# Tuning a minibinder against a YgjP-like metallopeptidase domain

The target is a YgjP-like metallopeptidase domain-containing protein from the Parcubacteria group.

Target sequence: MSKHYRAHKERARGYVKERVETLSAVYGFQYGRIAIRNTKRSWGSCSELGNLNFNYKIVFLPDSLAEYIIVHELCHLREFNHSTRFWKHVESIIPDWKERRRALKRLERLPARVLYCSKEN

Starting binder: QKVTKEEIEETAQAAEMVMLFLLYGDEEEEEDEDADPNDHHHYHHPNFFAALLEKLSKEEAYKIAQRLLERLQYLLEQYQNQ

This is the structural model for those sequences.
Amino acid sequence: MSKHYRAHKERARGYVKERVETLSAVYGFQYGRIAIRNTKRSWGSCSELGNLNFNYKIVFLPDSLAEYIIVHELCHLREFNHSTRFWKHVESIIPDWKERRRALKRLERLPARVLYCSKEN
Amino acid sequence: QKVTKEEIEETAQAAEMVMLFLLYGDEEEEEDEDADPNDHHHYHHPNFFAALLEKLSKEEAYKIAQRLLERLQYLLEQYQNQ
């Protein structure tokens, strides 16, 4: 376990727990455990048993993107897929979810763009 | 034509995230004392920073961080001069 992960794990847990508890009280989610991870390839996950996992690095994203990820995983408690019904659940909580998803993708893709692009002048 | 604060912020944020995944992204915590052994199926939200960085050598990955910093410096100079 890295010093960085160890140093930030509990802050990440508090950040996620506060938001999951608030959203669950408002929208009626029933969830199992919340775990903070240092996963390589995901921001978060939801299991079929309702257990939620989040990469501790989400606390280094802008709040609007971190909140989108948290809501995305909560909505899997209702739809264990990415159907139209799933996105309607997301939309009911975050009406601008499409812009937040685009912003996250834009942020994630910028590194590749500077690798492959000539100067943008 | 105009450099925006948003473009500057996005570039700075991307540089920070790339460094976090370079320095701390190869560590996975496999421990879960409270794991349910029947909890096999997870729906994951993918993270594309790692997907990119896996395709690159360490030298190429650090070069991306360098280019993001150079881009940030360029954007700040343009913003100051507009």

All structures and binding effects here were predicted from computer models, not measured.

## Design 1

Gln13→Tyr and Leu20→Tyr altered the binder's first helix. Gln13 had hydrogen-bonded to the backbone of target Phe60, while Leu20 lay against target His4, Lys57 and Phe60. Predicted affinity fell, so the starting binder remained the parent. The variant could not be placed reliably; perhaps one or both rings were too bulky.

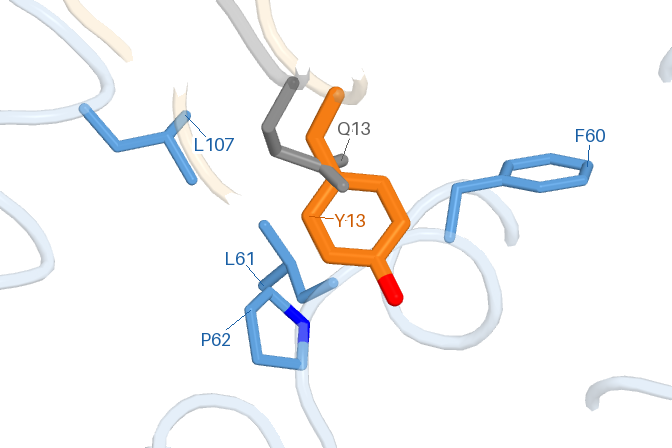
Gln13→Tyr near target Phe60, Pro62 and Leu107, with the old side chain gray, the new one orange and target residues blue. Each close-up shows one of several predicted models, with close polar atoms joined by dashes; only those that persist from model to model count as bonds in the text.

## Design 2

Glu16→Asp shortened a residue that grazed target Phe60, and Leu20→Ser replaced the leucine beside it. Computed binding went down sharply, and the binding geometry was uncertain. Serine may have left the ring of target Phe60 poorly covered, though Asp16 could share the blame.

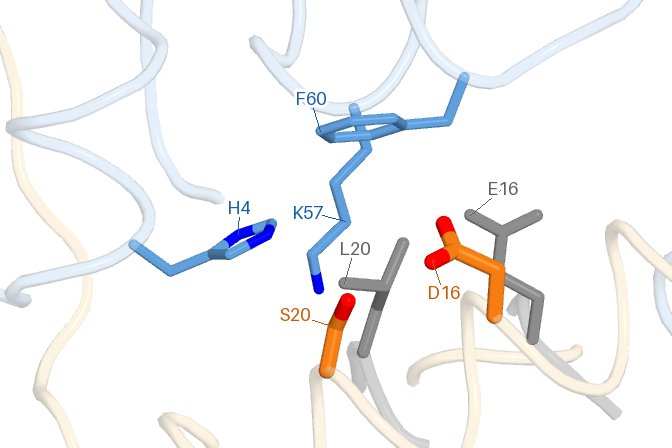
Leu20→Ser and Glu16→Asp beside target His4, Lys57 and Phe60.

## Design 3

His45→Asn changed a strand residue that paired with the backbone of target Trp43 and Gly44 and touched Tyr68 and His72. Glu54→Arg reversed a charge that bridged to target Lys40 and Arg41. The pair was predicted to destabilize the complex severely. No dependable model emerged, but lost ring packing and repulsion between positive charges were both plausible causes.

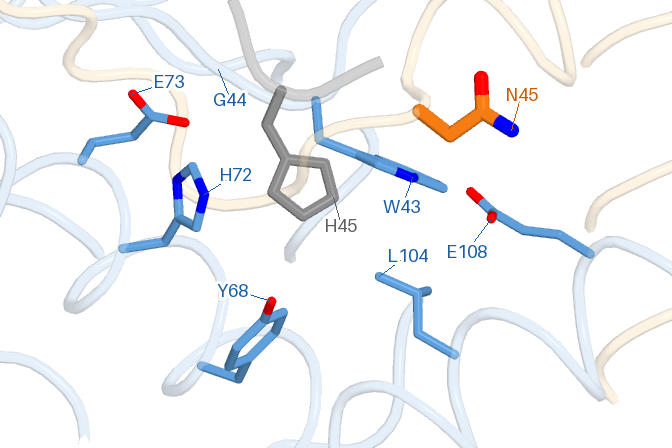
His45→Asn, overlaid on the earlier pose, near target Trp43, Tyr68 and His72.

## Design 4

Asn47→Ser and Ala50→Met came next. Asn47 had sat against target Arg41, Ser42 and Trp43, and Ala50 reached only target Lys40. Predicted affinity rose, making this the new parent. Ser47 kept the backbone hydrogen bond to target Arg41 and added a bond to Glu108, while Met50 stretched along target Lys40 through Trp43. Either the new polar bond or the extra buried surface could have helped.

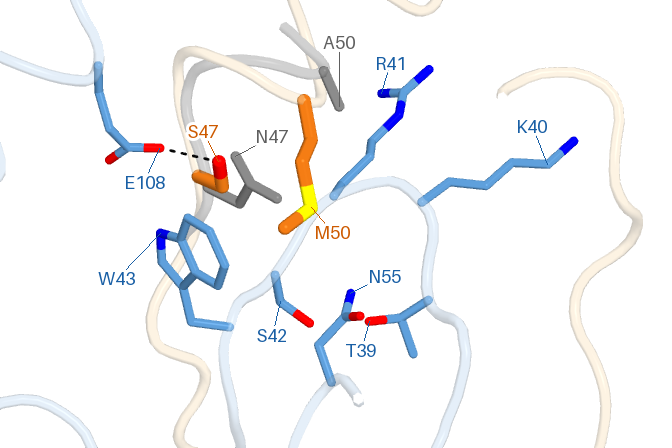
Asn47→Ser and Ala50→Met with target Lys40, Arg41, Ser42, Trp43 and Glu108.

## Design 5

Glu29→Asp shortened a loop residue that touched target Thr39 and Lys40. Phe49→Met replaced a second-helix ring resting on target Glu108 and Pro111. Computed binding went up, and both changes were carried forward. Asp29 formed a salt bridge with target Arg37 and a hydrogen bond to the Asn38 backbone; Met49 additionally reached target Leu107. The shorter acid and the more flexible hydrophobic chain may each have fitted better.

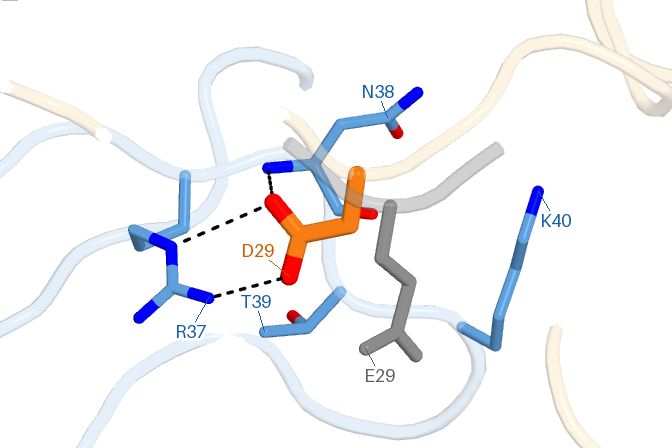
Glu29→Asp beside target Arg37, Asn38, Thr39 and Lys40.

## Design 6

This design combined Ala14→Ser, Glu27→Lys and Asp32→Phe. Ala14 had touched target Leu110, Glu27 had bonded to the target backbone from Lys3 to Tyr5, and Asp32 had bridged to target Lys9 and Arg13. Predicted affinity was lower. Ser14 gained a hydrogen bond to the backbone of target Leu107, but Lys27 and Phe32 made only glancing contact. Removing acids from beside the target's basic N-terminal helix probably outweighed that gain.

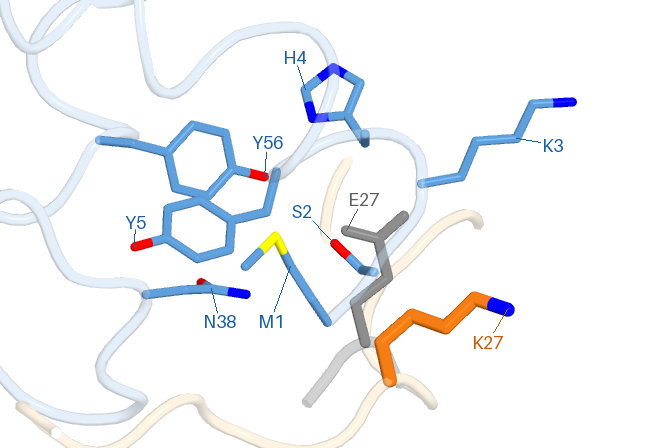
Glu27→Lys near target Ser2, Lys3, His4 and Tyr5.

## Design 7

The changes were Glu6→Arg, Gln13→Asn and Glu33→Trp. Glu6 had paired with target Arg106 while lying near Glu99, Gln13 had bonded to target Phe60, and Glu33 skimmed target Lys9. Together they were predicted to impair binding. Arg6 bridged to target Glu99 but now faced Arg106, Asn13 lost the hydrogen bond, and Trp33 found no lasting partner. No single cause stood out.

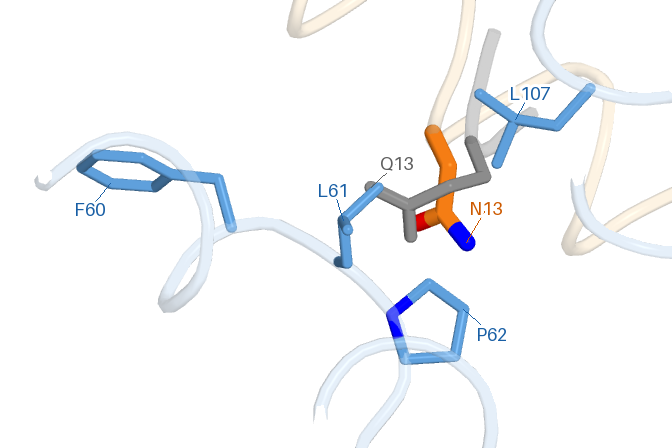
Gln13→Asn among target Phe60, Leu61, Pro62 and Leu107.

## Design 8

Glu31→Tyr replaced a residue that brushed target Lys9. Arg67→Lys changed a third-helix residue that hydrogen-bonded to the backbone of target Val114 and Leu115. Computed binding went down. Tyr31 made no steady contact, and Lys67 still touched target Val114 but without those bonds. Some binder loop contacts vanished too, so the decline could not be pinned on lysine.

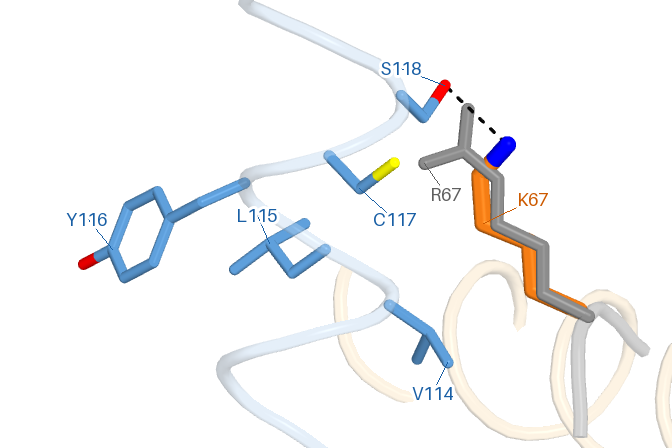
Arg67→Lys beside target Val114 and Leu115.

## Design 9

Asp29→Gln, His42→Asn and Glu54→Trp were made together. Asp29 had bridged to target Arg37, His42 had paired with the backbone of target Cys46, and Glu54 lay against target Lys40. Predicted affinity fell steeply. Gln29 only grazed target Asn38, Asn42 lost steady contact, and Trp54 stayed against target Lys40. Giving up both a salt bridge and strand pairing was a likely cost.

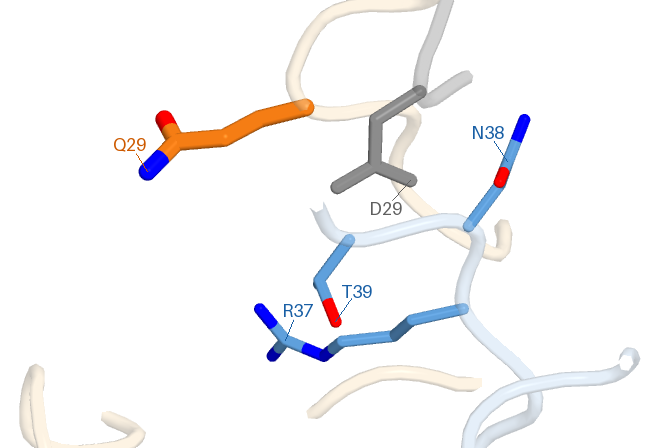
Asp29→Gln near target Arg37, Asn38 and Thr39.

## Design 10

Glu30→Leu removed an acid that bonded to target Ser2 and Arg6, and Met49→Phe restored the original ring where methionine had touched target Leu107, Glu108 and Pro111. The predicted complex was strongly destabilized. Leu30 made only a backbone bond to target Arg37, and Phe49 fell short of Leu107. The loop's contacts rearranged, perhaps because leucine could not anchor it by charge.

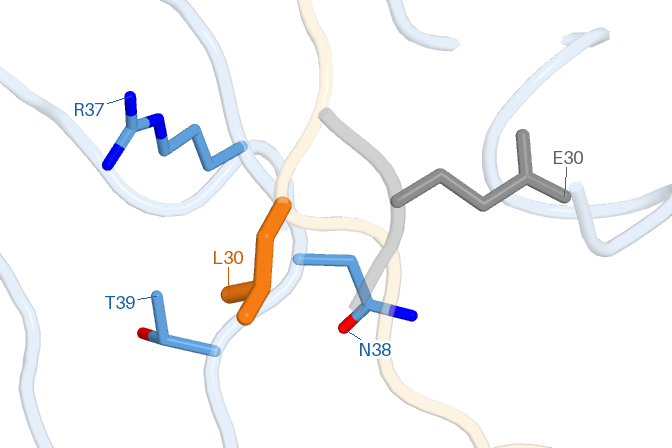
Glu30→Leu, with the parent overlaid on the new pose, near target Arg37, Asn38 and Thr39.

## Design 11

Ala14→Leu and Ser47→Arg enlarged small residues, the former touching target Leu110 and the latter tucked against target Ser42, Trp43 and Glu108. Predicted affinity was far lower. The model gave no trustworthy arrangement, but crowding at either site was a reasonable guess.

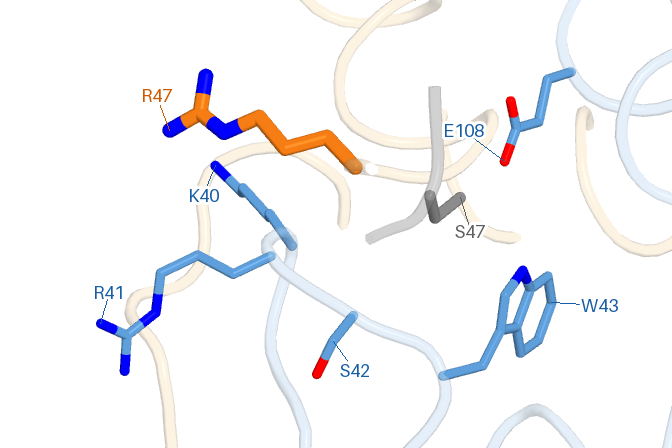
Ser47→Arg with target Arg41, Ser42, Trp43 and Glu108.

## Design 12

Glu27→Met replaced the acid bonded to the target's N-terminal backbone, and Lys55→Ser shortened a residue that skimmed target Arg41. These changes were predicted to impair binding. Met27 merely brushed target Lys40, and Ser55 had no steady partner. As with lysine earlier, position 27 let go, suggesting that a carboxylate was needed to accept hydrogen bonds from the start of that helix.

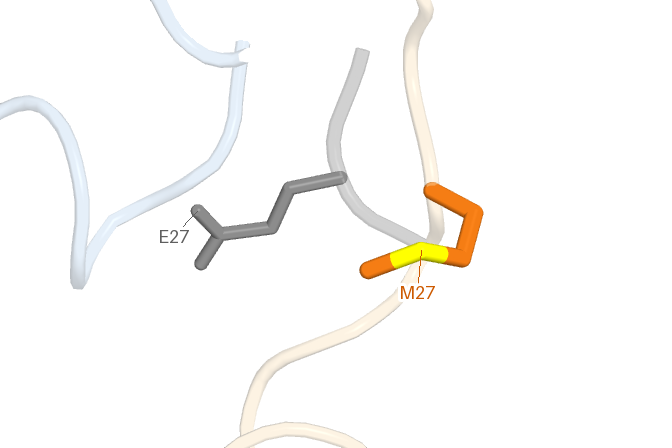
Glu27→Met, with the parent overlaid on the new pose and no target residue near enough to draw.

## Design 13

Asp26→Val and Lys55→Arg changed residues in faint contact with target Lys40 and Arg41, respectively. Computed binding dropped substantially. Val26 remained marginal and Arg55 made no lasting contact, which explained little. Binder Glu27 lost its bonds to target Lys3 and His4, so the effect may have come through the loop's shape.

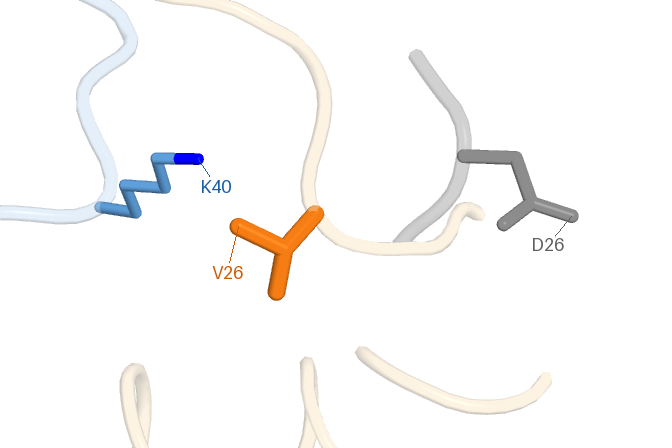
Asp26→Val near target Lys40, with the parent overlaid on the new pose.

## Design 14

Ser47→Glu replaced the hydroxyl bonded to target Glu108, and Glu60→Lys altered a residue at the fringe of target Leu115. Predicted affinity fell a long way. Lys60 stayed peripheral, while Glu47 lost serine's contacts and sat close to target Glu108. Repulsion between the acids, along with the extra length, was the likeliest explanation.

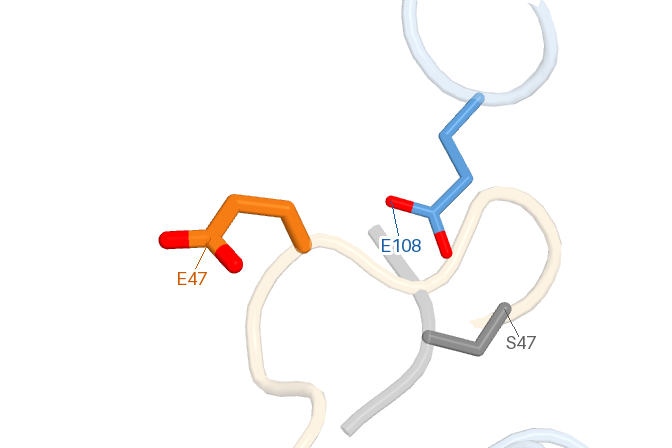
Ser47→Glu facing target Glu108, with the parent overlaid on the new pose.

## Design 15

His41→Tyr and Ala51→Tyr introduced phenol rings. His41 had hydrogen-bonded to target Ser45 and nestled by Cys46, Ser47 and Asn51, while Ala51 touched target Arg41. The pair was predicted to destabilize the complex. Both tyrosines kept the same neighbors, but the bond to target Ser45 disappeared. The added bulk apparently bought nothing in return.

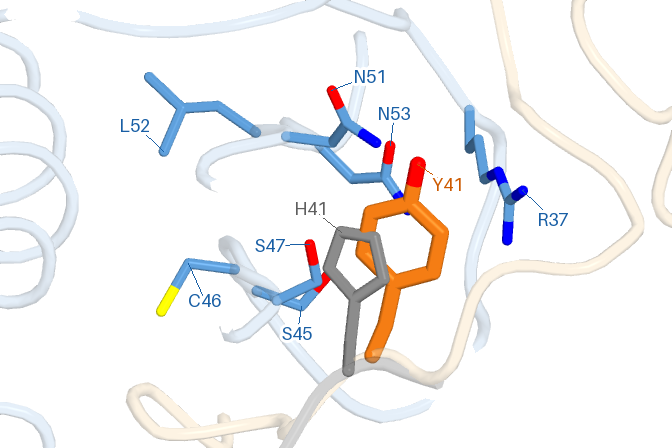
His41→Tyr among target Ser45, Cys46, Ser47 and Asn51.

## Design 16

Gln13→Thr, Met17→Phe and Ile64→Ala were combined. Gln13 had bonded to target Phe60, Met17 touched only target Trp43, and Ile64 lay on target Pro111, Val114 and Leu115. Predicted affinity was higher, and this became the parent. Phe17 reached target Trp43, Lys57, Phe60 and Leu61; Thr13 traded its predecessor's hydrogen bond for contact with target Leu61; Ala64 retained only target Leu115. Better filling of the aromatic patch was an appealing explanation, though no change was tested alone.

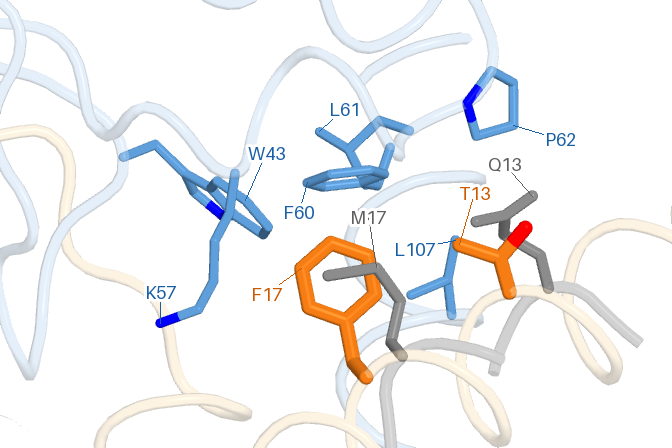
Met17→Phe and Gln13→Thr against target Trp43, Lys57, Phe60, Leu61, Pro62 and Leu107.

## Design 17

Glu16→Phe and Glu31→Tyr replaced acids that grazed target Phe60 and Arg37, respectively. Computed binding was essentially unchanged, and the parent was kept. Phe16 settled on target Phe60 and Tyr31 hydrogen-bonded to Arg37. Those gains may have been offset as binder Glu30 lost its salt bridge to target Arg6.

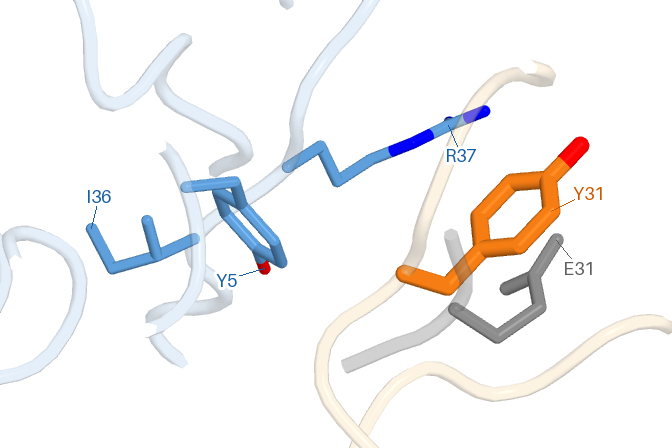
Glu31→Tyr near target Tyr5, Ile36 and Arg37.

## Design 18

Asp34→Tyr removed an acid paired with target Arg13. Met49→Lys put a charge where methionine had contacted target Trp43, Leu107, Glu108 and Pro111. These were predicted to impair binding severely. Tyr34 touched target Arg13 without the salt bridge, and Lys49 largely withdrew, probably because its charge suited that mostly nonpolar site poorly.

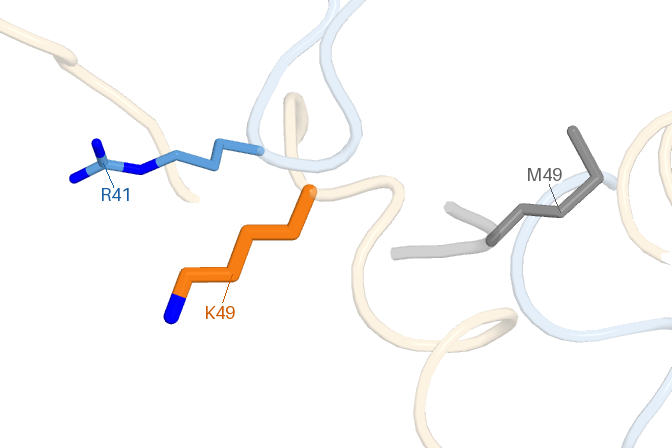
Met49→Lys near target Arg41, with the parent overlaid on the new pose.

## Design 19

Glu16→Phe and Glu31→Tyr, at the edges of target Phe60 and Arg37, returned with Arg67→Lys, at the residue bonded to target Val114 and Leu115. Predicted affinity held about level, leaving the parent in place. Both rings made contact, while Lys67 again lost the backbone bonds. Since design 17 fared similarly with arginine, those bonds seemed dispensable in this background.

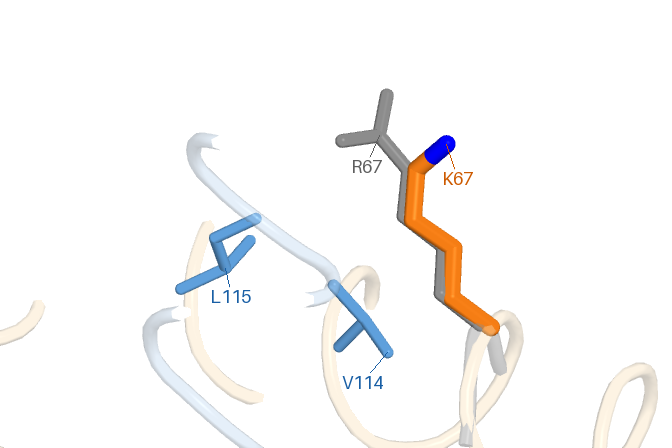
Arg67→Lys next to target Val114 and Leu115.

## What the predictions favor

Design 16 was the best overall, with a confidently modelled interface and much higher predicted affinity than the start. It carried Gln13→Thr, Met17→Phe, Glu29→Asp, Asn47→Ser, Phe49→Met, Ala50→Met and Ile64→Ala.

Final binder: QKVTKEEIEETATAAEFVMLFLLYGDEEDEEDEDADPNDHHHYHHPSFMMALLEKLSKEEAYKAAQRLLERLQYLLEQYQNQ

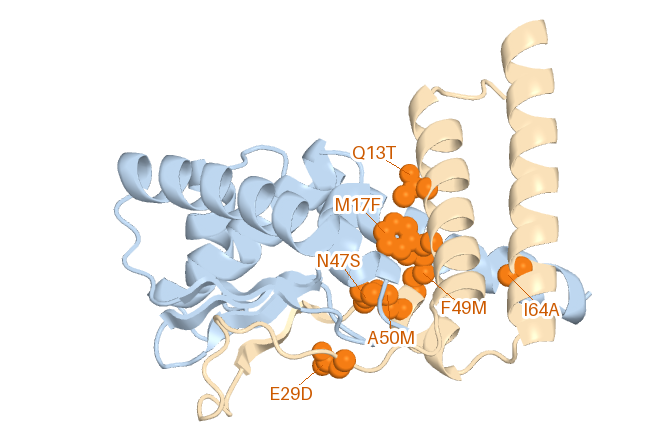
The final complex, with the target pale blue, the binder pale orange and changed side chains as orange spheres.

The predictions favored hydrophobic cover around target Trp43, Phe60, Leu107 and Pro111, supplied by binder Phe17, Met49 and Met50, with Leu20 at the edge. They favored compact residues at binder positions 13, 14 and 47, with Ser47 bonding to target Glu108. The binder's strand, notably Tyr43 and His45, paired with the target backbone from Trp43 to Cys46, and designs replacing binder His41, His42 or His45 all had lower computed binding.

The binder's long loop did best with acids: Glu27 at the target's N-terminal backbone, Asp29 at target Arg37, Glu30 at Arg6, and Asp32 and Asp34 at Lys9 and Arg13. Binder positions 16, 31 and 67 looked more tolerant.

Because changes came in groups, these preferences remain inferences. The predictions argued against stripping the loop's anchoring acids, putting a long charged residue at binder position 47 or lysine at 49, and replacing binder Glu54 beside target Lys40.